The target was the bacterial UPF0235 protein HUU60_11145, or possibly one domain of it, with this sequence: MVIKVKVIPRSAKNSLEETADGSYVARVTAPPIEGAANEAVIKLLAEHFDAAKSRIKLLSGAKSRMKRFELCE

Its site combined strands and loops rich in lysine and arginine with a neighbouring loop containing two prolines. The starting design was a helical minibinder of 93 residues: QLPFSAGMTDEELEALGEELIENGERTAAAETLLYYYIDGDNYIEAFRRAPSEEAQFEYARRELLEALEENENDPEMQKDAFFQRSLRWLRNQ

Backbone model:
């Protein structure tokens, strides 16, 4: 399953919301280091889908606010 | 020194980016687009440390094109006017 996420960095809290079109908005408290936002989003998705983090793979947008993830079986 | 502030909404940042592009403020536009599209402060910090405005612009252009082209074929991005303007502008520089 492919999951589209818009990331809002520099937020006060980590949160995940589903939008009307089935995509997600993730607010992250991301520090100024490479990859930190991606890890924060993976954690939020894992909690939301009740899945192991290893089942969630970044497909695109490693440094972009517009990211795509896959929830693998 | 910043063309933008930490409290700006996405809509405000889009409007600022379009204004800077229209005014020919290449380096400030590029910094604003980095802030808008890129999810880590390390890219803005690297931008600011570049040795000249020309180097800053070239750094930002490279990083932005890499990020935006990854999502170019996403149907939602294809209908996003600001994304399309950003991509077109970066490519024409």
């Amino acid at each position: 399953m492919v999951i589209k996420v818009k990331v809002i960095p520099r937020s006060a809290k980590n949160s995940l919301e589903e939008t009307a079109d089935g995509s997600y908005v993730a607010r992250v408290t991301a520090p100024p280091i490479e990859g930190a936002a991606n890890e924060a989003v993976i954690k939020l998705l894992a909690e939301h889908f009740d899945a192991a983090k290893s089942r969630i793979k970044l497909l695109s947008g490693a440094k972009s606010r517009m990211k795509r993830f896959e929830l693998c079986e | 020194q910043l063309p933008f502030s930490a409290g700006m909404t996405d809509e405000e940042l889009e409007a600022l980016g379009e204004e800077l592009i229209e005014n020919g403020e290449r380096t400030a536009a590029a910094e604003t687009l980095l802030y808008y599209y890129i999810d880590g402060d390390n890219y803005i910090e690297a931008f600011r440390r570049a040795p000249s405005e020309e180097a800053q612009f070239e750094y930002a252009r490279r990083e932005l094109l890499e990020a935006l082209e990854e999502n170019e074929n996403d149907p939602e991005m294809q209908k996003d006017a600001f994304f399309q303007r950003s991509l077109r502008w970066l490519r024409n520089q």

All structures and binding outcomes described here were computed predictions, not measurements. Each trial made one or two replacements in the parent, meaning the best design up to that point.

Trial 1 made Y36D+D41K. The binder's Y36 had formed a backbone hydrogen bond with target R65, while D41 had a salt bridge to target R10 and rested against P32. The variant ranked worse and was dropped. It could not be placed confidently on the target. A lysine facing R10 would plausibly turn attraction into repulsion, although the effects of the two replacements were not separated.

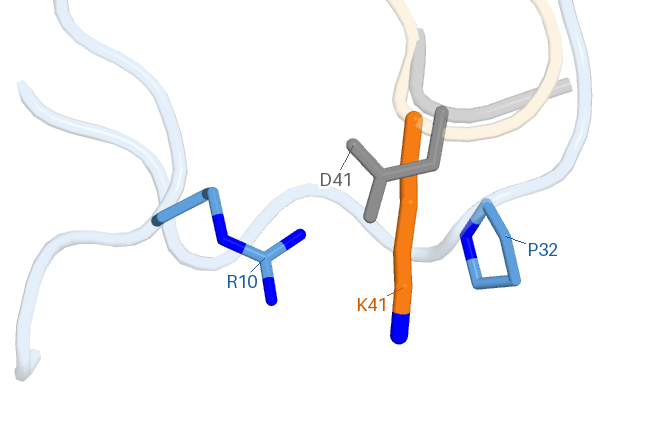
D41K is shown near target R10 and P32, with the old side chain in gray, the new one in orange and target residues in blue. In every panel, a dashed line is a polar contact in that particular model; the text follows the consensus of the predictions, so the two can differ.

Trial 2 combined D10N+E70D. Binder D10 had formed salt bridges with target K6 and R65, and binder E70 had touched target S60 and hydrogen-bonded to the G61 backbone. Predicted affinity decreased, so the parent stayed. No reliable pose emerged, but either the lost charge at position 10 or the shorter reach at 70 could have been responsible.

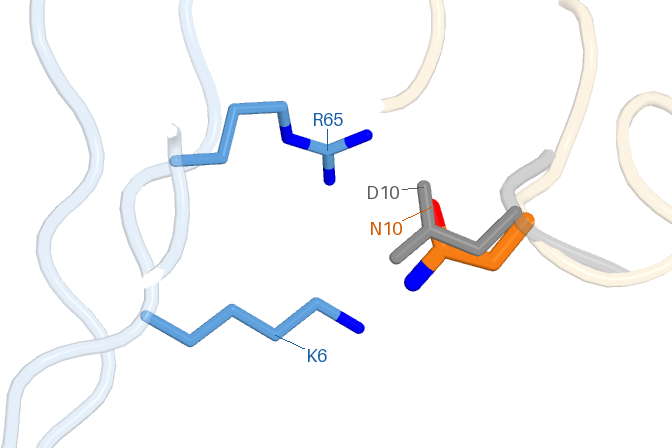
D10N is shown beside target K6 and R65, with the variant laid onto the parent's pose.

Trial 3 introduced I38M in the binder loop between helices 2 and 3, where isoleucine had lain against target K63. The modelled interface improved greatly, and this design became the parent. Methionine kept the K63 contact. Binder Y35 gained a backbone hydrogen bond to target R10, and binder D39 and D41 gained packing on target K67 and R10, respectively. Meanwhile, K63 lost a backbone hydrogen bond with binder E63 and its contact with binder A67. The flexible, unbranched side chain may have let the loop and its neighbours settle more closely into the site.

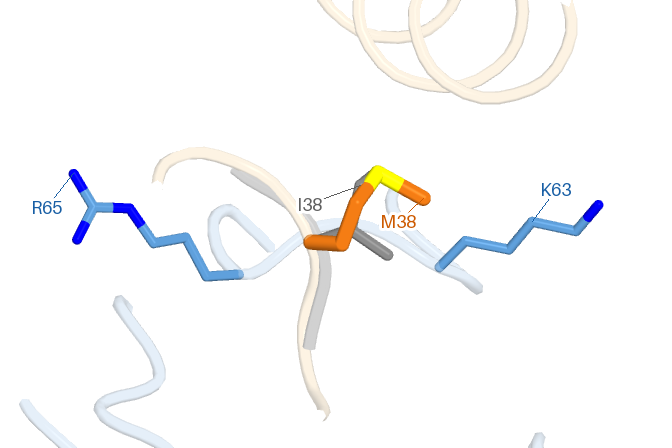
I38M is shown with target K63 and R65.

Trial 4 made E76A in helix 5, where the glutamate had paired with target K4 while lying near the like-charged target D21. The ranking hardly moved, and the parent was kept. Alanine made no lasting contact, so the loss of an attraction and of a repulsion may have roughly cancelled.

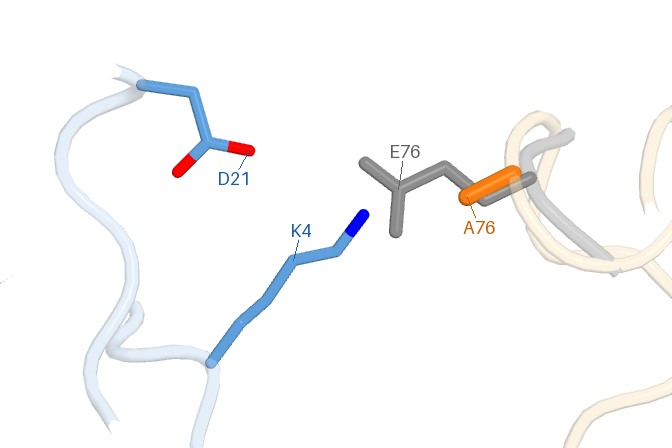
E76A appears beside target K4 and D21.

Trial 5 tested D39G+Y43I. Binder loop residue D39 had nestled against target A37, K63, S64 and K67, with a backbone-to-backbone hydrogen bond to K63 and a salt bridge to K67. Binder Y43, in helix 3, had also leaned on K63. The pair was predicted to diminish binding sharply and was discarded. The pose became uncertain, perhaps because both an anchoring charge and an aromatic surface had gone.

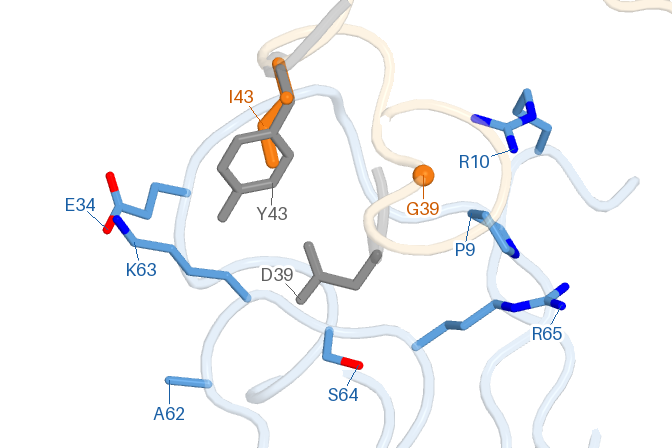
D39G+Y43I is laid onto the parent's pose, near target residues including R10, E34, K63, S64 and R65.

Trial 6 changed only that tyrosine against target K63, with Y43M. The design ranked far worse and was set aside. Methionine still touched K63, and binder Y37 and F83 picked up target M66. However, binder Y35 lost its backbone hydrogen bond to target R10, and binder Y36 lost packing and a hydrogen bond with target R65. The tyrosine at 43 may therefore have helped orient the wider interface.

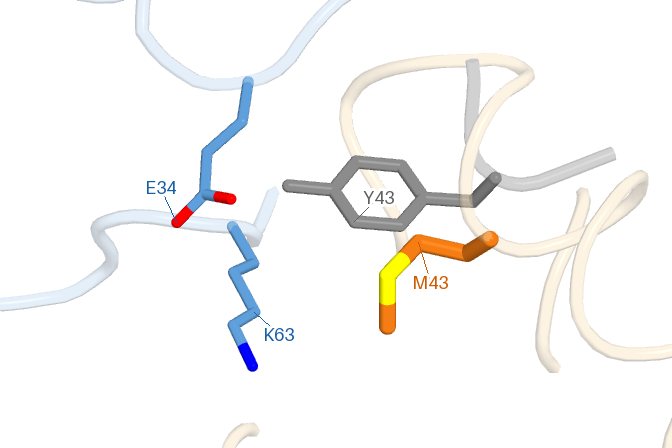
Y43M is shown with target E34 and K63.

Trial 7, D39E, lengthened by one carbon the binder acid that had paired with target K67. Predicted affinity fell steeply, and aspartate was retained. The variant had no dependable pose. Since the charge was unchanged, the position probably required a particular length and shape.

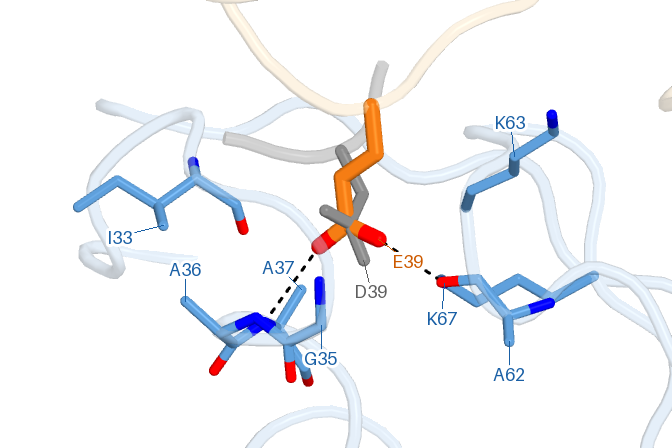
D39E appears among target residues including I33, A37, K63 and K67.

Trial 8 placed Y36R in helix 2, where tyrosine had packed against target R65 and made both a backbone and a further hydrogen bond to it. The replacement was expected neither to help nor to hurt, and was not adopted. Arginine kept the backbone bond but put a positive charge near R65, and binder Y35 lost its backbone bond to target R10. This tolerance suggested that the backbone contact mattered more here than the ring.

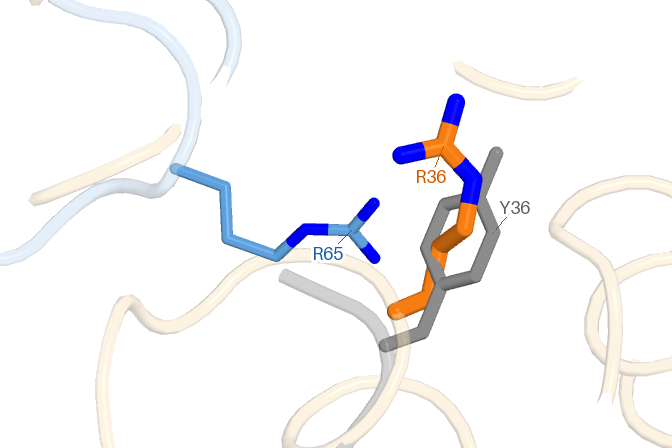
Y36R is shown next to target R65.

Trial 9 joined Y36W+E76H, altering the binder residues that had engaged target R65 and K4, respectively. The modelled interface deteriorated badly, leaving the parent in place. No trustworthy pose was found. Because alanine had been tolerated at 76, the bulky tryptophan was a reasonable suspect, though histidine could have caused trouble of its own.

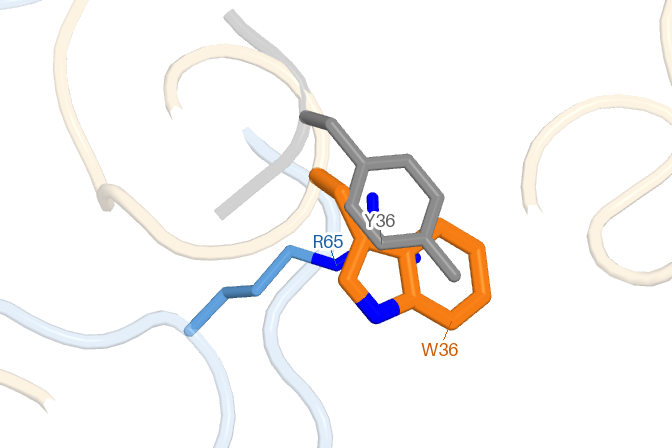
Y36W is shown next to target R65.

Trial 10 used D39I to put a hydrophobic side chain where aspartate had met target A37, K63, S64 and K67. It ranked much worse and was not kept. Isoleucine preserved the backbone bond to K63 and lay against target V7, P9, S64 and R65, but the salt bridge was gone. Binder Y35 came away from target R10, and binder Y36 lost a hydrogen bond to R65. New contacts from binder D41 to target P32 and binder M77 to target M66 apparently could not compensate.

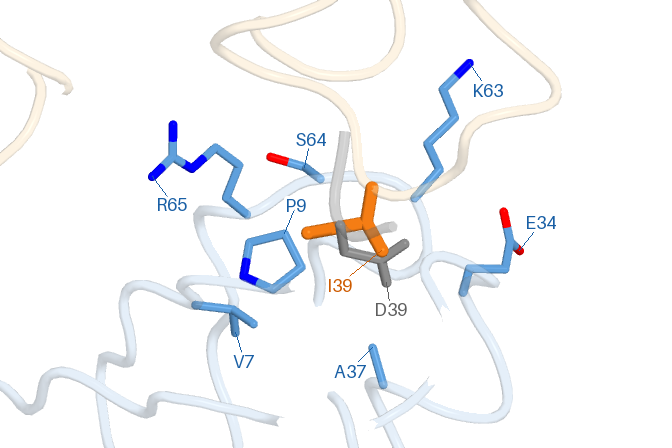
D39I appears among target residues including V7, P9, K63, S64 and R65.

Trial 11 made D39G alone, removing the side chain that had reached target K67. This was expected to hurt binding severely, and the parent stood. The binder's placement was again uncertain. Glycine offered no charge and may have loosened the loop, and its effect showed that a large predicted loss did not require the Y43I of trial 5.

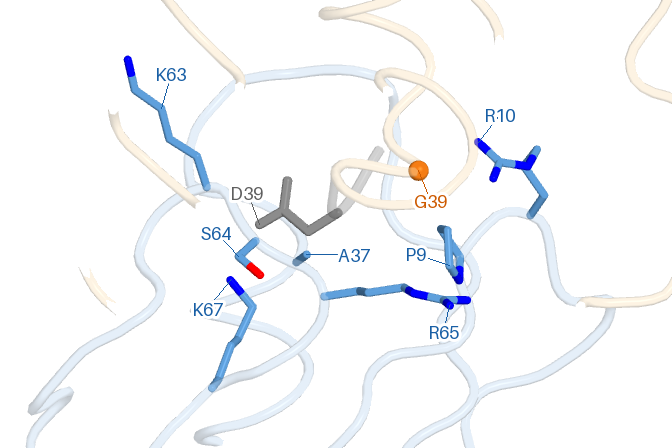
D39G is laid onto the parent's pose, near target residues including A37, K63, S64 and K67.

Trial 12 brought D41G to helix 3, where aspartate had both packed against target R10 and formed a salt bridge with it. Predicted affinity decreased, and the variant was dropped. Glycine only grazed target P32, I33 and E34. Binder Y35 lost its backbone bond to R10, and binder E45 lost contact with P32. Together with trial 1, this suggested that R10 favored an acidic partner.

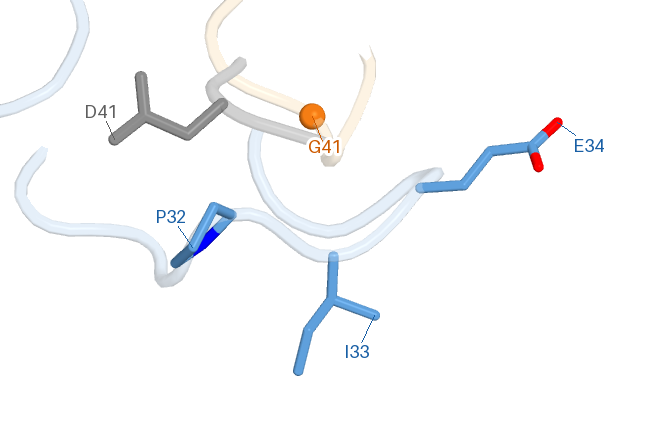
D41G is shown near target P32, I33 and E34, with the parent laid onto the new pose.

Trial 13 tried D39Y, exchanging the acid beside target K63 and K67 for a large aromatic group. The variant ranked far below the parent, which was retained. Its pose was unresolved. With glycine, glutamate, isoleucine and tyrosine all faring poorly, the likeliest explanation was a need for negative charge on a short side chain.

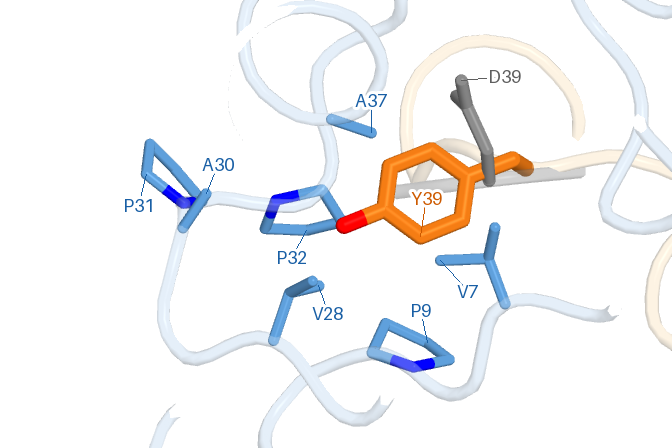
D39Y appears among target residues including V7, P9, P31, P32 and A37.

Trial 14 shortened two binder acids with E45D+E66D. E45, in helix 3, had touched target P32, and E66, in helix 4, had paired with target K63. Predicted affinity was essentially unchanged, and neither replacement was carried forward. D45 only brushed P32, while D66 kept the salt bridge. The proline contact was probably minor, and the flexible lysine could presumably reach either acid.

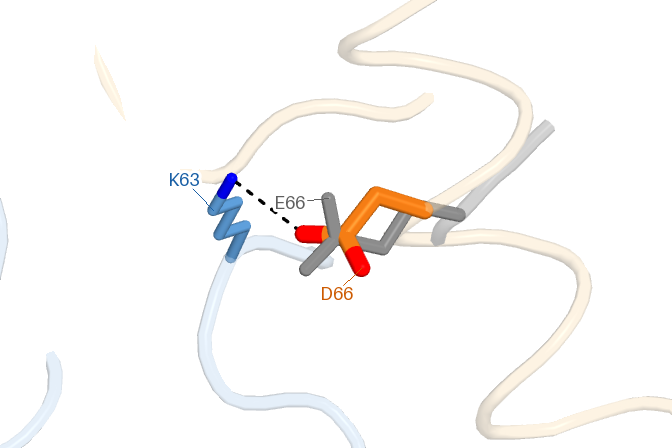
E66D is shown with target K63.

Trial 15 made A67S+E70L in helix 4. Binder A67 had scarcely reached target S64, whereas binder E70 had lain against target S60 and G61 and hydrogen-bonded to the G61 backbone. The modelled interface deteriorated greatly, and the pair was rejected. Serine skimmed target K63 and S64, and leucine found no stable partner. Leucine's inability to accept that hydrogen bond was a plausible cause, consistent with trial 2, but E70 was not changed alone in either trial.

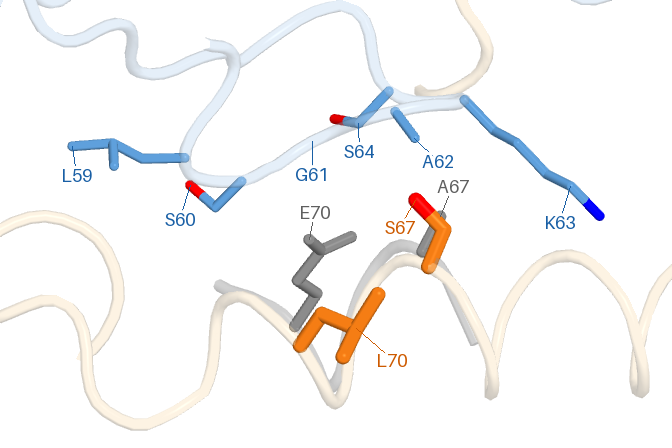
A67S+E70L is shown along the target stretch from L59 to S64.

Trial 16 combined Y36Q+M38I, at binder positions that had rested on target R65 and K63. Predicted affinity dropped markedly, so the parent remained. Glutamine kept only the backbone bond to R65, and isoleucine made glancing contact with K63 and R65. Among other shifts, the backbone bond of binder Y35 moved from target R10 to R65, and binder N42 and E45 left target P32. Undoing the replacement from trial 3 could have explained the loss by itself, leaving glutamine's effect unknown.

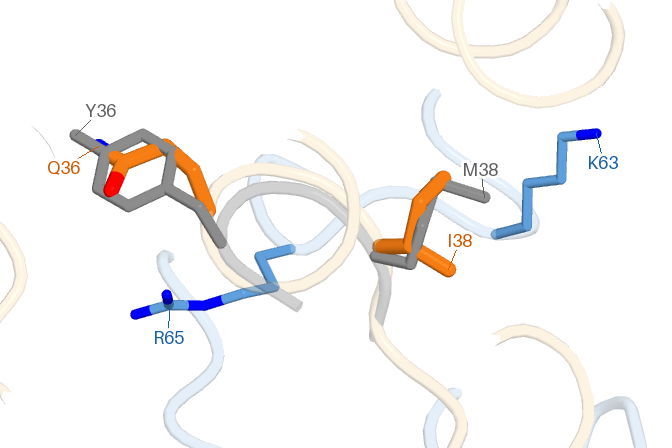
Y36Q+M38I is shown with target K63 and R65.

Trial 17, Y37F, removed a hydroxyl from the helix 2 residue whose backbone had hydrogen-bonded to that of target R65. It was predicted to boost binding and became the parent. Phenylalanine kept the same bond, and the contacts did not explain the gain.

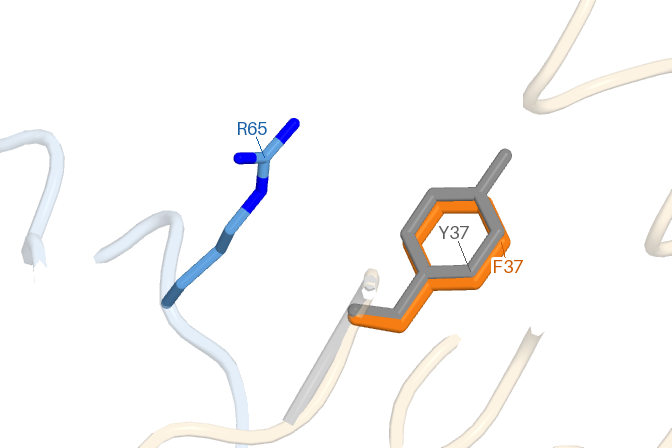
Y37F appears beside target R65.

Trial 18 made N42E+M77Y. Binder N42, in helix 3, had touched target P32 and I33, and binder M77, in helix 5, had touched target M66. The design ranked better, and both replacements were kept. E42 retained its packing and added a hydrogen bond to the target E34 backbone. Y77 stayed on M66, joined by binder F37 and N71. Binder Y36 lost a hydrogen bond to target R65, and helix 4 lost some packing on target G61 and K63. A firmer hold on the proline loop, fuller burial of M66, or both may have outweighed those losses.

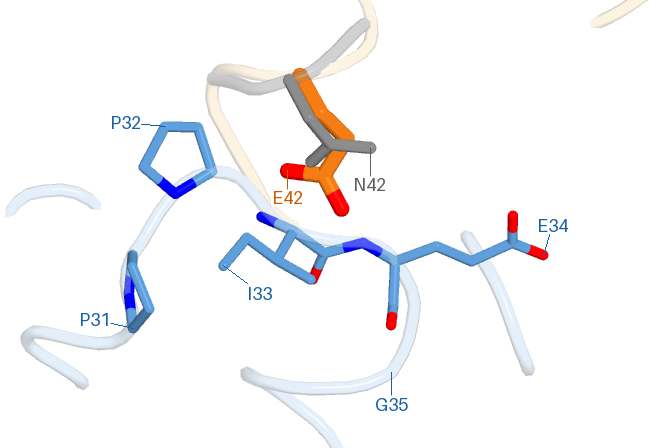
N42E is shown along the target loop from P31 to G35.

The best design overall carried Y37F+M77Y+N42E+I38M relative to the start. It ranked far better than the starting design and had a confidently predicted interface. Its sequence was: QLPFSAGMTDEELEALGEELIENGERTAAAETLLYYFMDGDEYIEAFRRAPSEEAQFEYARRELLEALEENENDPEYQKDAFFQRSLRWLRNQ

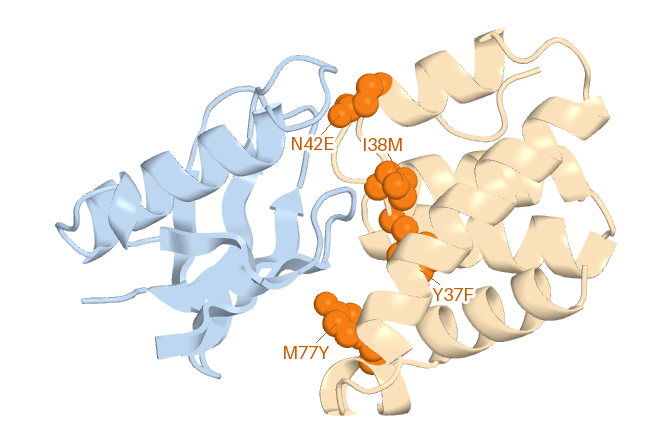
The whole final complex is shown with the target in pale blue, the binder in pale orange and the side chains that differ from the start as orange spheres.

Overall, the predictions favored a binder whose residues 35 to 43 lay across target R10 and the K63 to K67 stretch, with backbone hydrogen bonds from binder positions 37 and 39 to target R65 and K63. The clearest preferences were aspartate at 39 for the salt bridge to target K67, and methionine over isoleucine at 38 and tyrosine over methionine at 43, both against K63. Aspartate at 41, facing R10, and phenylalanine at 37 were also supported by single replacements. Evidence came only from paired replacements for binder D10 near target K6 and R65, for glutamates at 42 and 70 reaching the target backbone, and for tyrosine at 77 on target M66.

The predictions tolerated arginine at binder position 36, alanine at 76, and shorter acids at 45 and 66 together, although pairs containing aspartate, tryptophan or glutamine at 36 fared poorly. They disfavored every replacement tried at 39, even glutamate, along with loss of the ring at 43 or the acid at 41. What they favored on this basic surface was acids of suitable reach, supported by methionine and aromatic packing around target K63 and M66.